A binder for this site on a nitroreductase domain-containing protein from Pseudomonadota faces a mixed chemical surface. The target's strands and loops present a tryptophan and several aliphatic side chains, interspersed with charged and polar groups. Covering nonpolar surface is generally favorable, but taking water away from a polar group has a cost unless a new partner is supplied.

Target sequence: MSIAALHAARTKLMADAPLNAFWQARYSRSARHLVGYKRAVSATDFPFVSYSPALSTRAKQVGGWHQERVAIVVGVHEPDITNDVFDGITQLAVAEQLIFNCLETGDLGAGAIYLGEARVIHDLAIRHPFHEIEISMLLGWR

Starting binder, 63 residues: QPTNEEIVERGKKVVKVFPGLKDAYEFFVEHMDADDDDDDDGFNLAIFKRAFRRIIARLAKKL

The two are predicted to dock like this:
Amino acid sequence: MSIAALHAARTKLMADAPLNAFWQARYSRSARHLVGYKRAVSATDFPFVSYSPALSTRAKQVGGWHQERVAIVVGVHEPDITNDVFDGITQLAVAEQLIFNCLETGDLGAGAIYLGEARVIHDLAIRHPFHEIEISMLLGWR
Amino acid sequence: QPTNEEIVERGKKVVKVFPGLKDAYEFFVEHMDADDDDDDDGFNLAIFKRAFRRIIARLAKKL
Repeated sequence: MSIAALHAARTKLMADAPLNAFWQARYSRSARHLVGYKRAVSATDFPFVSYSPALSTRAKQVGGWHQERVAIVVGVHEPDITNDVFDGITQLAVAEQLIFNCLETGDLGAGAIYLGEARVIHDLAIRHPFHEIEISMLLGWR
Repeated sequence: QPTNEEIVERGKKVVKVFPGLKDAYEFFVEHMDADDDDDDDGFNLAIFKRAFRRIIARLAKKL
């Protein structure tokens, strides 16, 4: 059941102090953590982290363990451009590292673990001042 | 690169601090010498073993 592992990752990221401090410093609020994806269209839709299944396969059960790919989309609102650098891309690079720092400890809780094999689709700034990245990764659970 | 035996010994210490890893640890111990050549069935034992080794290495450094 991939949704349970997705919820474990969400719970861990919602509770991560460094990530929460990053959002508080920039937005004076927490990020919205939603399961599913909604195209954000105003500044108040940001920041967000969204979670969705990306790929499910029928698993041969090995000791009751499962592996599935999950997508995490991180969105920021940043109108500033500094020295010809979109500051939104800089924010997303920091958020990406904080998310990996949190998840790469491995234990997600609720019997789920981080398996890695991560891929990142980076922002192309085509929706400036809205910027997003998609991080996909493998999760394991029993 | 640490041996299976080294991962098992480090994992004992790690699981005491991180009990949520107990099931993964027991699965690793049971399957660490198993053949990694799986069918294309969506679960990959080699990926699990690499991930678990990495998790133990990272967390053991924090002990």

The binder meets the target through its second and third helices. All structures and binding changes here are computed, with no laboratory measurement. Each step mutates the template, meaning the best binder so far.

## Step 1: positions 50 and 55

What does R50K/I55T do to the starting binder?

Predicted affinity falls. In helix 3, the binder's R50 forms a salt bridge with target E117, which the shorter lysine only grazes. Binder I55 rests on target G106, whereas the more polar threonine finds no lasting partner, and binder L59 also loses target T105. Either mutation could be responsible, and neither is kept.

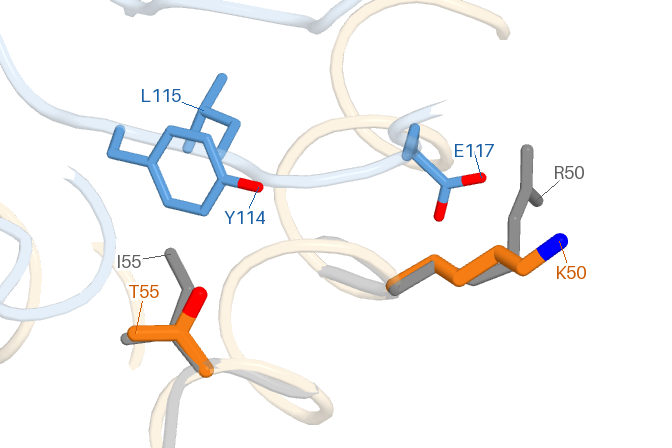
R50K/I55T near target Y114, L115 and E117, with the old binder overlaid on the new pose, old side chains in gray, new ones in orange and target residues in blue. Dashes in these pictures mark polar contacts in a single prediction; the text follows the consensus of the predictions, so the two can differ.

## Step 2: positions 27 and 41

How does F27L/D41E fare?

Predicted affinity rises, and this becomes the template. In helix 2, leucine keeps phenylalanine's contact with target W65 but gives up V62 and G63. Binder H31 picks up target V62, while binder F48 leaves W65. At position 41, packing against target K60 becomes a hydrogen bond between backbones. That may reflect a better seating of helix 3, but the mutations cannot be credited separately.

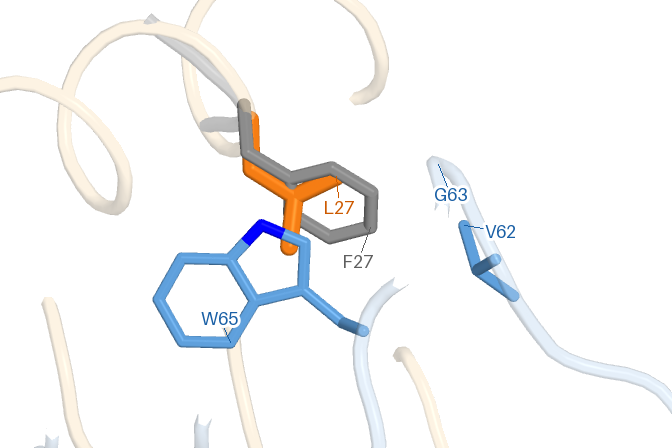
F27L beside target V62, G63 and W65.

## Step 3: positions 24 and 44

What follows from A24L/N44F?

Predicted affinity falls sharply, so the template stays. Binder A24 had nestled against target W65 and I113, and N44 had made a backbone hydrogen bond to target Q67. The variant cannot be placed reliably on the target. Both side chains grow, so crowding is plausible, though there are no dependable new contacts to locate it.

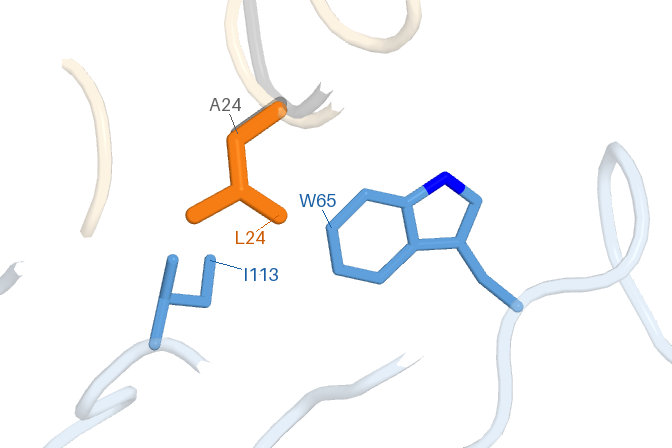
A24L overlaid on the template's pose, near target W65 and I113.

## Step 4: positions 44 and 48

And if the pair is N44F/F48L?

Predicted affinity holds about level, and the pair is not adopted. Binder F44 exchanges the backbone hydrogen bond for packing against target Q61, W65 and Q67. Meanwhile L48 loses phenylalanine's contact with target I113 and only brushes L115. Added coverage in one place may offset a gap in the other.

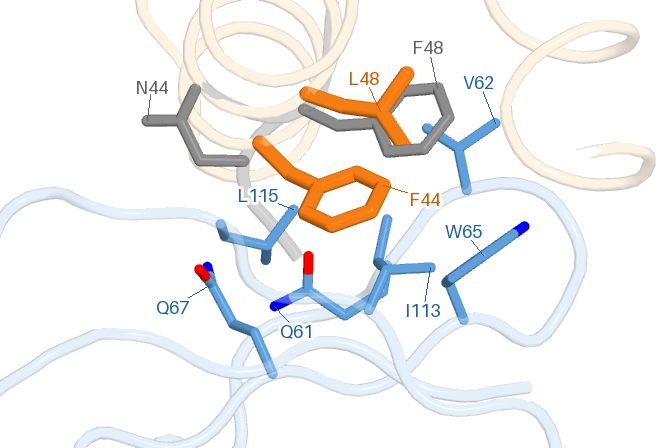
N44F/F48L among target Q61, W65, Q67, I113 and L115.

## Step 5: positions 43 and 44

What is the effect of F43K/N44F?

Predicted affinity rises, and both mutations join the template. Binder F43 had covered target V62, W65, H66 and Q67, while K43 makes no persistent contact. F44 now takes over V62, W65 and Q67, and binder E41 and L45 also reach V62. The aromatic ring has in effect moved one position around the helix, where it may fit this patch better.

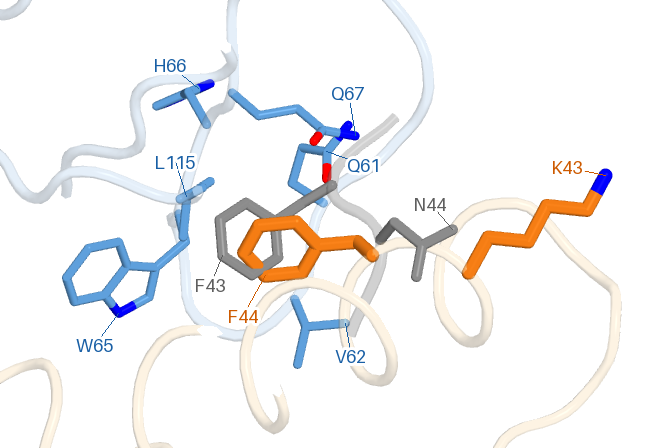
F43K/N44F beside target V62, W65, H66 and Q67.

## Step 6: positions 27 and 41

What happens when L27F/E41D restores two starting residues?

Predicted affinity is essentially unchanged, so L27 and E41 remain. Binder F27 again spreads over target V62, G63 and W65, and D41 touches V62 as E41 did. However, binder D23 loses its salt bridge to target R142, and H31 loses target V62. These changes may cancel, and the advantage seen in step 2 seems to depend on the surrounding sequence.

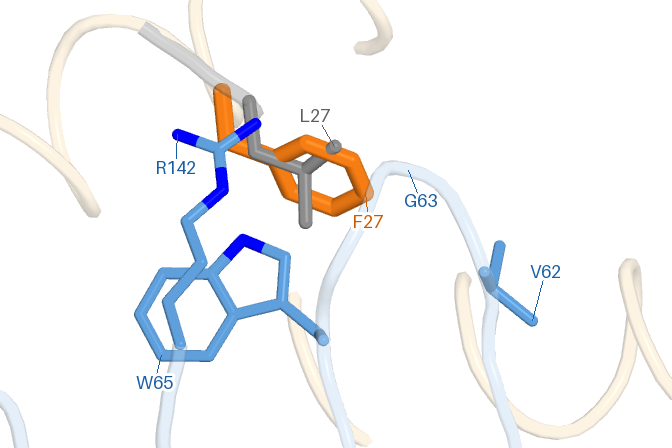
L27F near target V62, G63, W65 and R142.

## Step 7: positions 51 and 59

How does the binder respond to A51G/L59P?

Predicted affinity falls steeply, and the pair is dropped. The methyl group of binder A51 sits against target L115, which glycine scarcely reaches. Proline loses L59's contact with target T105. New contacts from binder F18 and G20 to target D107 evidently do not compensate. Glycine and proline both tend to destabilize helices, so helix 3 itself may suffer.

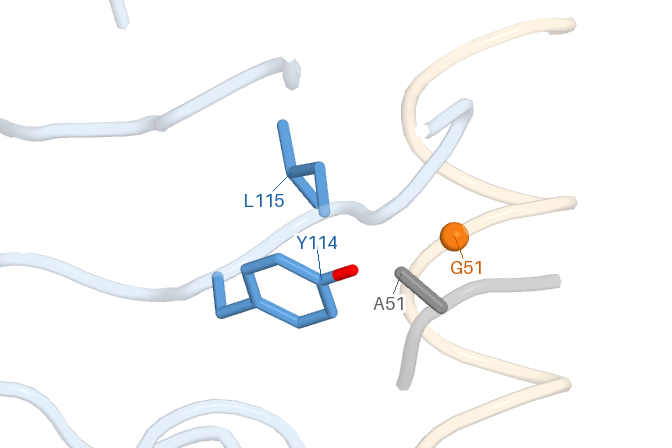
A51G beside target Y114 and L115.

## Step 8: positions 27 and 47

What comes of L27I/I47V?

There is a large fall in predicted affinity, leaving the template as it is. Binder I27 keeps target W65 and adds G63. V47, one carbon shorter than isoleucine, merely skims target L138 where I47 had packed against it. Lost reach is a likely cause, although the branching of I27 close to the backbone could also matter.

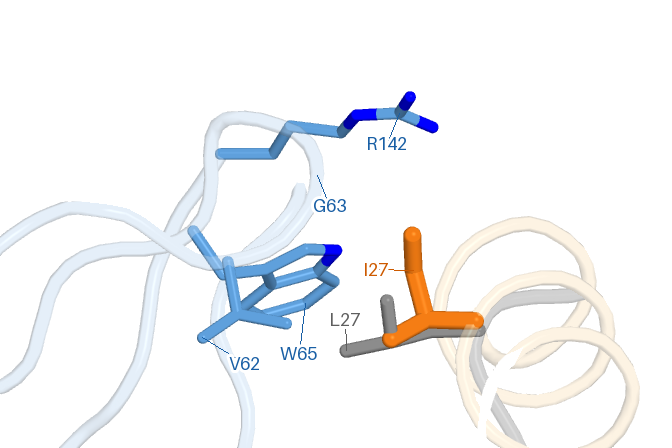
L27I near target V62, G63, W65 and R142.

## Step 9: positions 24 and 55

Where does A24N/I55M lead?

Predicted affinity falls far below the template's, with no trustworthy bound arrangement. In the template, A24 meets target W65 and I55 meets target G106. Asparagine would press a larger, polar group toward the tryptophan, and methionine would replace a compact side chain with a long, flexible one. Either could spoil the fit.

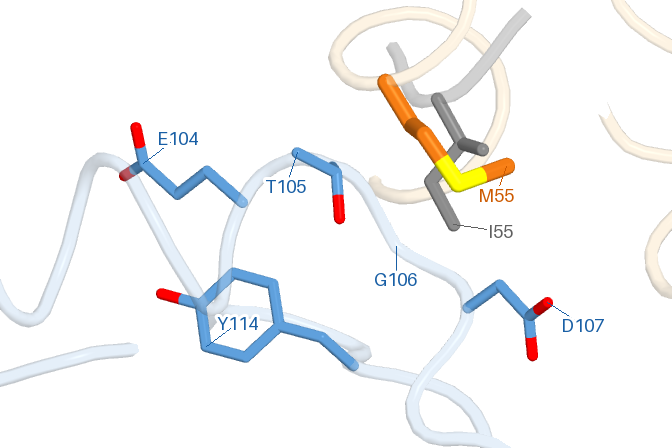
I55M near target T105, G106, D107 and Y114.

## Step 10: positions 44 and 59

What does F44L/L59Q change?

Predicted affinity falls markedly, and the template keeps F44 and L59. Binder L44 touches target A59 and Q67, with a backbone hydrogen bond to the latter, but abandons the ring's contacts with V62 and W65. Binder Q59 still lies against target T105 and adds a hydrogen bond to its backbone. The new polar bonds apparently cannot replace the lost nonpolar coverage.

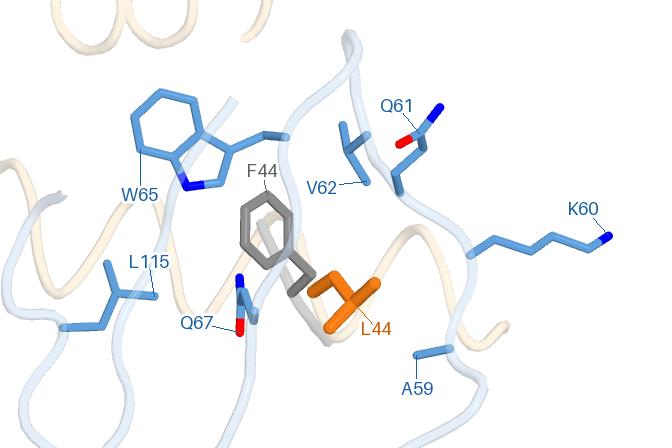
F44L among target A59, V62, W65 and Q67.

## Step 11: positions 40 and 54

How does D40E/R54Y compare with the template?

Predicted affinity falls, so neither mutation is retained. Binder D40 leans on target A59, whereas E40 only grazes Q61. Binder R54 lightly touches target Y114, L115 and G116, and tyrosine holds no contact there. These interactions are modest to begin with and do not clearly explain the result.

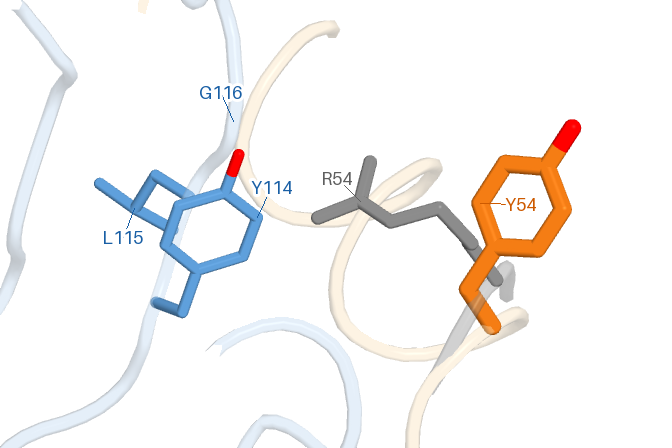
R54Y near target Y114, L115 and G116.

## Step 12: positions 24 and 50

What about A24V/R50I?

Predicted affinity falls heavily, and the variant, lacking a reliable pose, is set aside. Isoleucine cannot reproduce the salt bridge from binder R50 to target E117. Valine also adds branched bulk where A24 meets target W65. Lost charge pairing, crowding or both may be at work.

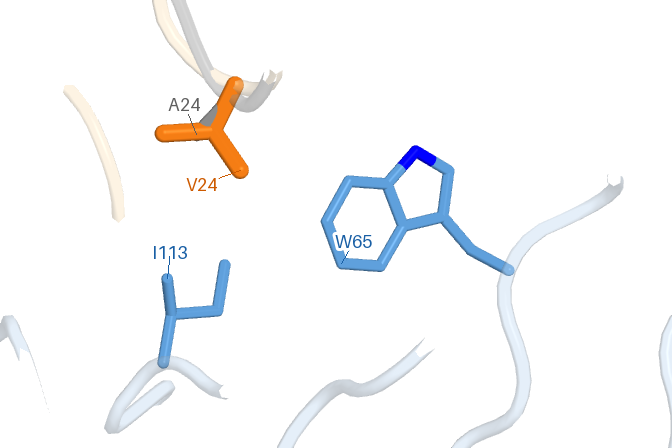
A24V beside target W65 and I113.

## Step 13: positions 21 and 55

What results from L21S/I55V?

The template stands, as predicted affinity falls sharply. Binder L21 had rested on target D107 and I55 on the adjacent G106, but the variant's placement is uncertain. Both replacements are smaller, so they may leave this target loop poorly covered or loosen the binder's own packing.

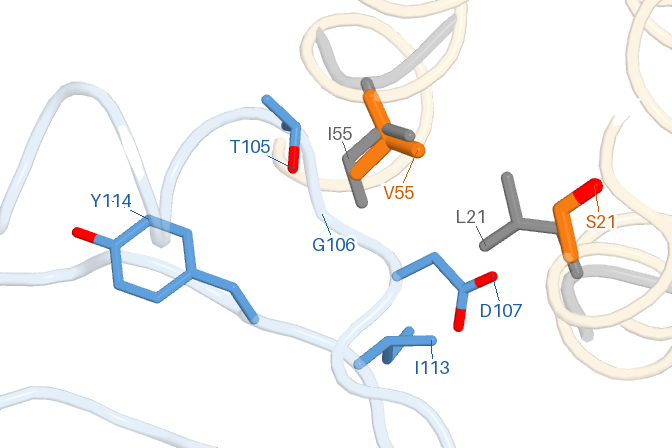
L21S/I55V overlaid on the template's pose, near target T105, G106 and D107.

## Step 14: positions 45 and 62

How does L45Q/K62R turn out?

Predicted affinity falls a long way, and the pair is discarded. The contacts offer little explanation. Binder Q45 meets target V62 as leucine did, and binder R62 grazes target T105 as lysine did. A polar amide against valine may be costly, but that is conjecture.

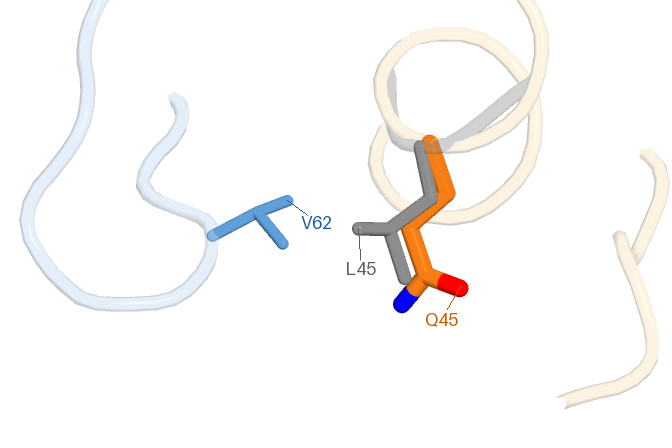
L45Q beside target V62.

## Step 15: positions 24 and 48

What happens with A24L/F48L?

Predicted affinity rises, making this the new template. Binder L24 keeps alanine's contact with target W65. L48 trades phenylalanine's contact with target I113 for V62, W65 and L115. Elsewhere, binder F44, I47 and I55 gain target H66, L115 and T105, respectively, while H31 loses target V62.

Neither mutation brought a gain when paired with N44F in steps 3 and 4. One reading is that positions 24 and 48 share space, so that shrinking one lets the other grow, although the template has also changed since those steps.

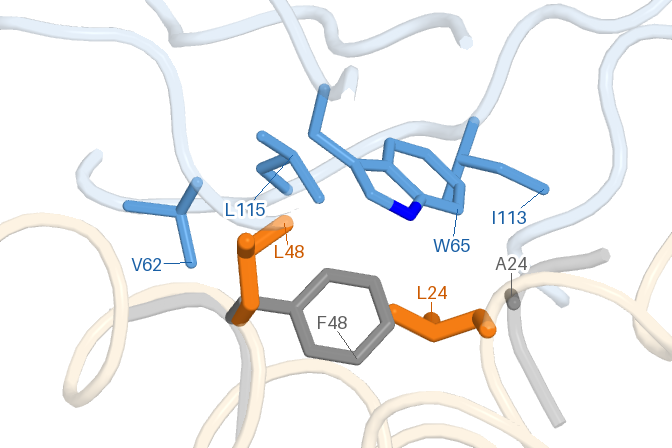
A24L/F48L among target V62, W65, I113 and L115.

## Step 16: positions 50 and 51

What does R50H/A51Y bring?

Predicted affinity falls steeply, with no dependable pose, and the template is unchanged. Histidine is shorter than arginine and mostly neutral, so it is unlikely to sustain R50's salt bridge to target E117. Tyrosine puts a large ring where A51 fits against target L115, possibly holding the helix away.

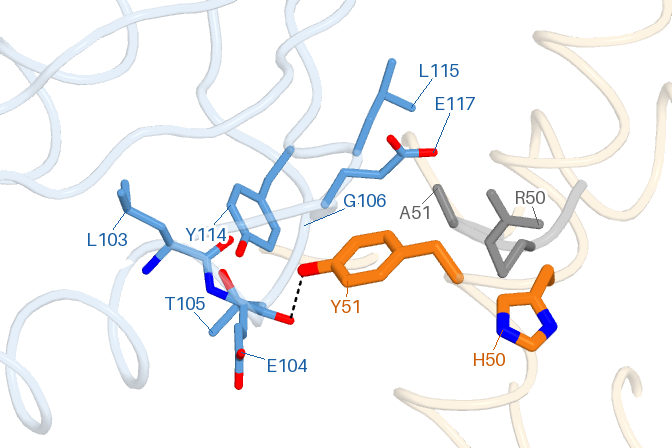
R50H/A51Y near target Y114, L115 and E117.

## Step 17: positions 24 and 48

How does L24N/L48E fare?

Predicted affinity falls greatly, and both leucines stay. They share target W65, with L48 also covering V62 and L115, whereas the variant has no well-defined placement. Burying an amide and a carboxylate on this nonpolar patch would probably strip them of water without offering suitable partners.

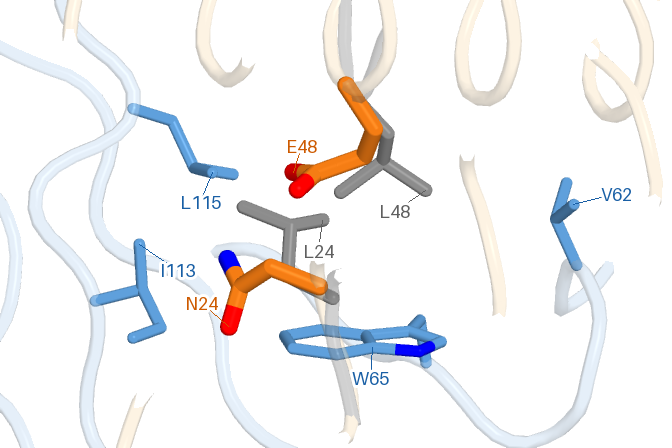
L24N/L48E overlaid on the template's pose, near target V62, W65, I113 and L115.

## Step 18: positions 17 and 48

What is the outcome of V17Q/L48F?

Predicted affinity falls sharply, and the variant cannot be positioned with confidence. Binder V17, in helix 1, has no regular target contact, so glutamine there might disturb the fold. Phenylalanine enlarges the side chain that covers target V62, W65 and L115. It also recreates the L24 and F48 pairing of step 3, which supports the idea of crowding without proving it.

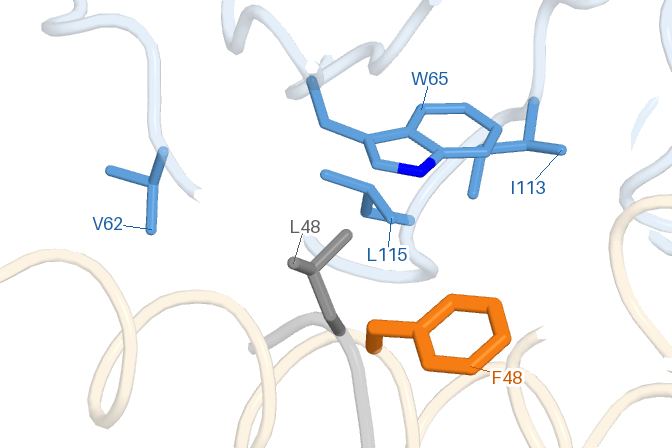
L48F among target V62, W65, I113 and L115.

## What this target wants

The best design is the template from step 15, carrying A24L/F27L/D41E/F43K/N44F/F48L. Its predicted affinity is far above the starting binder's, and its interface is modelled with confidence.

Final sequence: QPTNEEIVERGKKVVKVFPGLKDLYELFVEHMDADDDDDDEGKFLAILKRAFRRIIARLAKKL

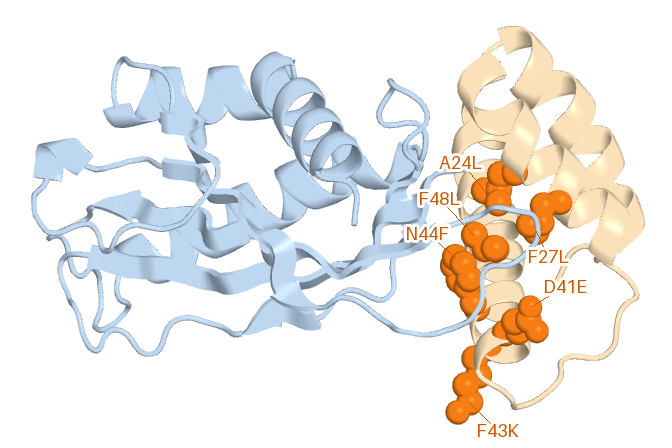
The final complex, with the target in pale blue, the binder in pale orange and side chains that differ from the start as orange spheres.

The predictions favor a closely fitted nonpolar face over target V62, W65, L115 and L138. On the binder, that means an aromatic ring at 44, leucines at 24, 45 and 48, the reach of isoleucine at 47, and a small alanine at 51. Positions 24 and 48 are best chosen together, since every variant combining F48 with something larger than alanine at 24 fares poorly. Position 27 accepts leucine or phenylalanine, at least alongside E41 or D41, respectively.

Beside this face, the favored design covers target T105 to D107 with the binder's nonpolar L21, I55 and L59. Its charged residues find complementary partners: binder R50 with target E117, R58 with target E104, and D23 with target R142. Binder R54 hydrogen bonds to the backbone of target L115. D23 and R58 are never mutated, so their value is inferred from contacts alone.

The predictions disfavor polar groups on the nonpolar face, shorter side chains at 21, 47 and 55, bulk at 51, loss of arginine at 50, and added glycine or proline in helix 3. Because the mutations come in pairs, these are patterns across designs and do not establish the effect of any single residue.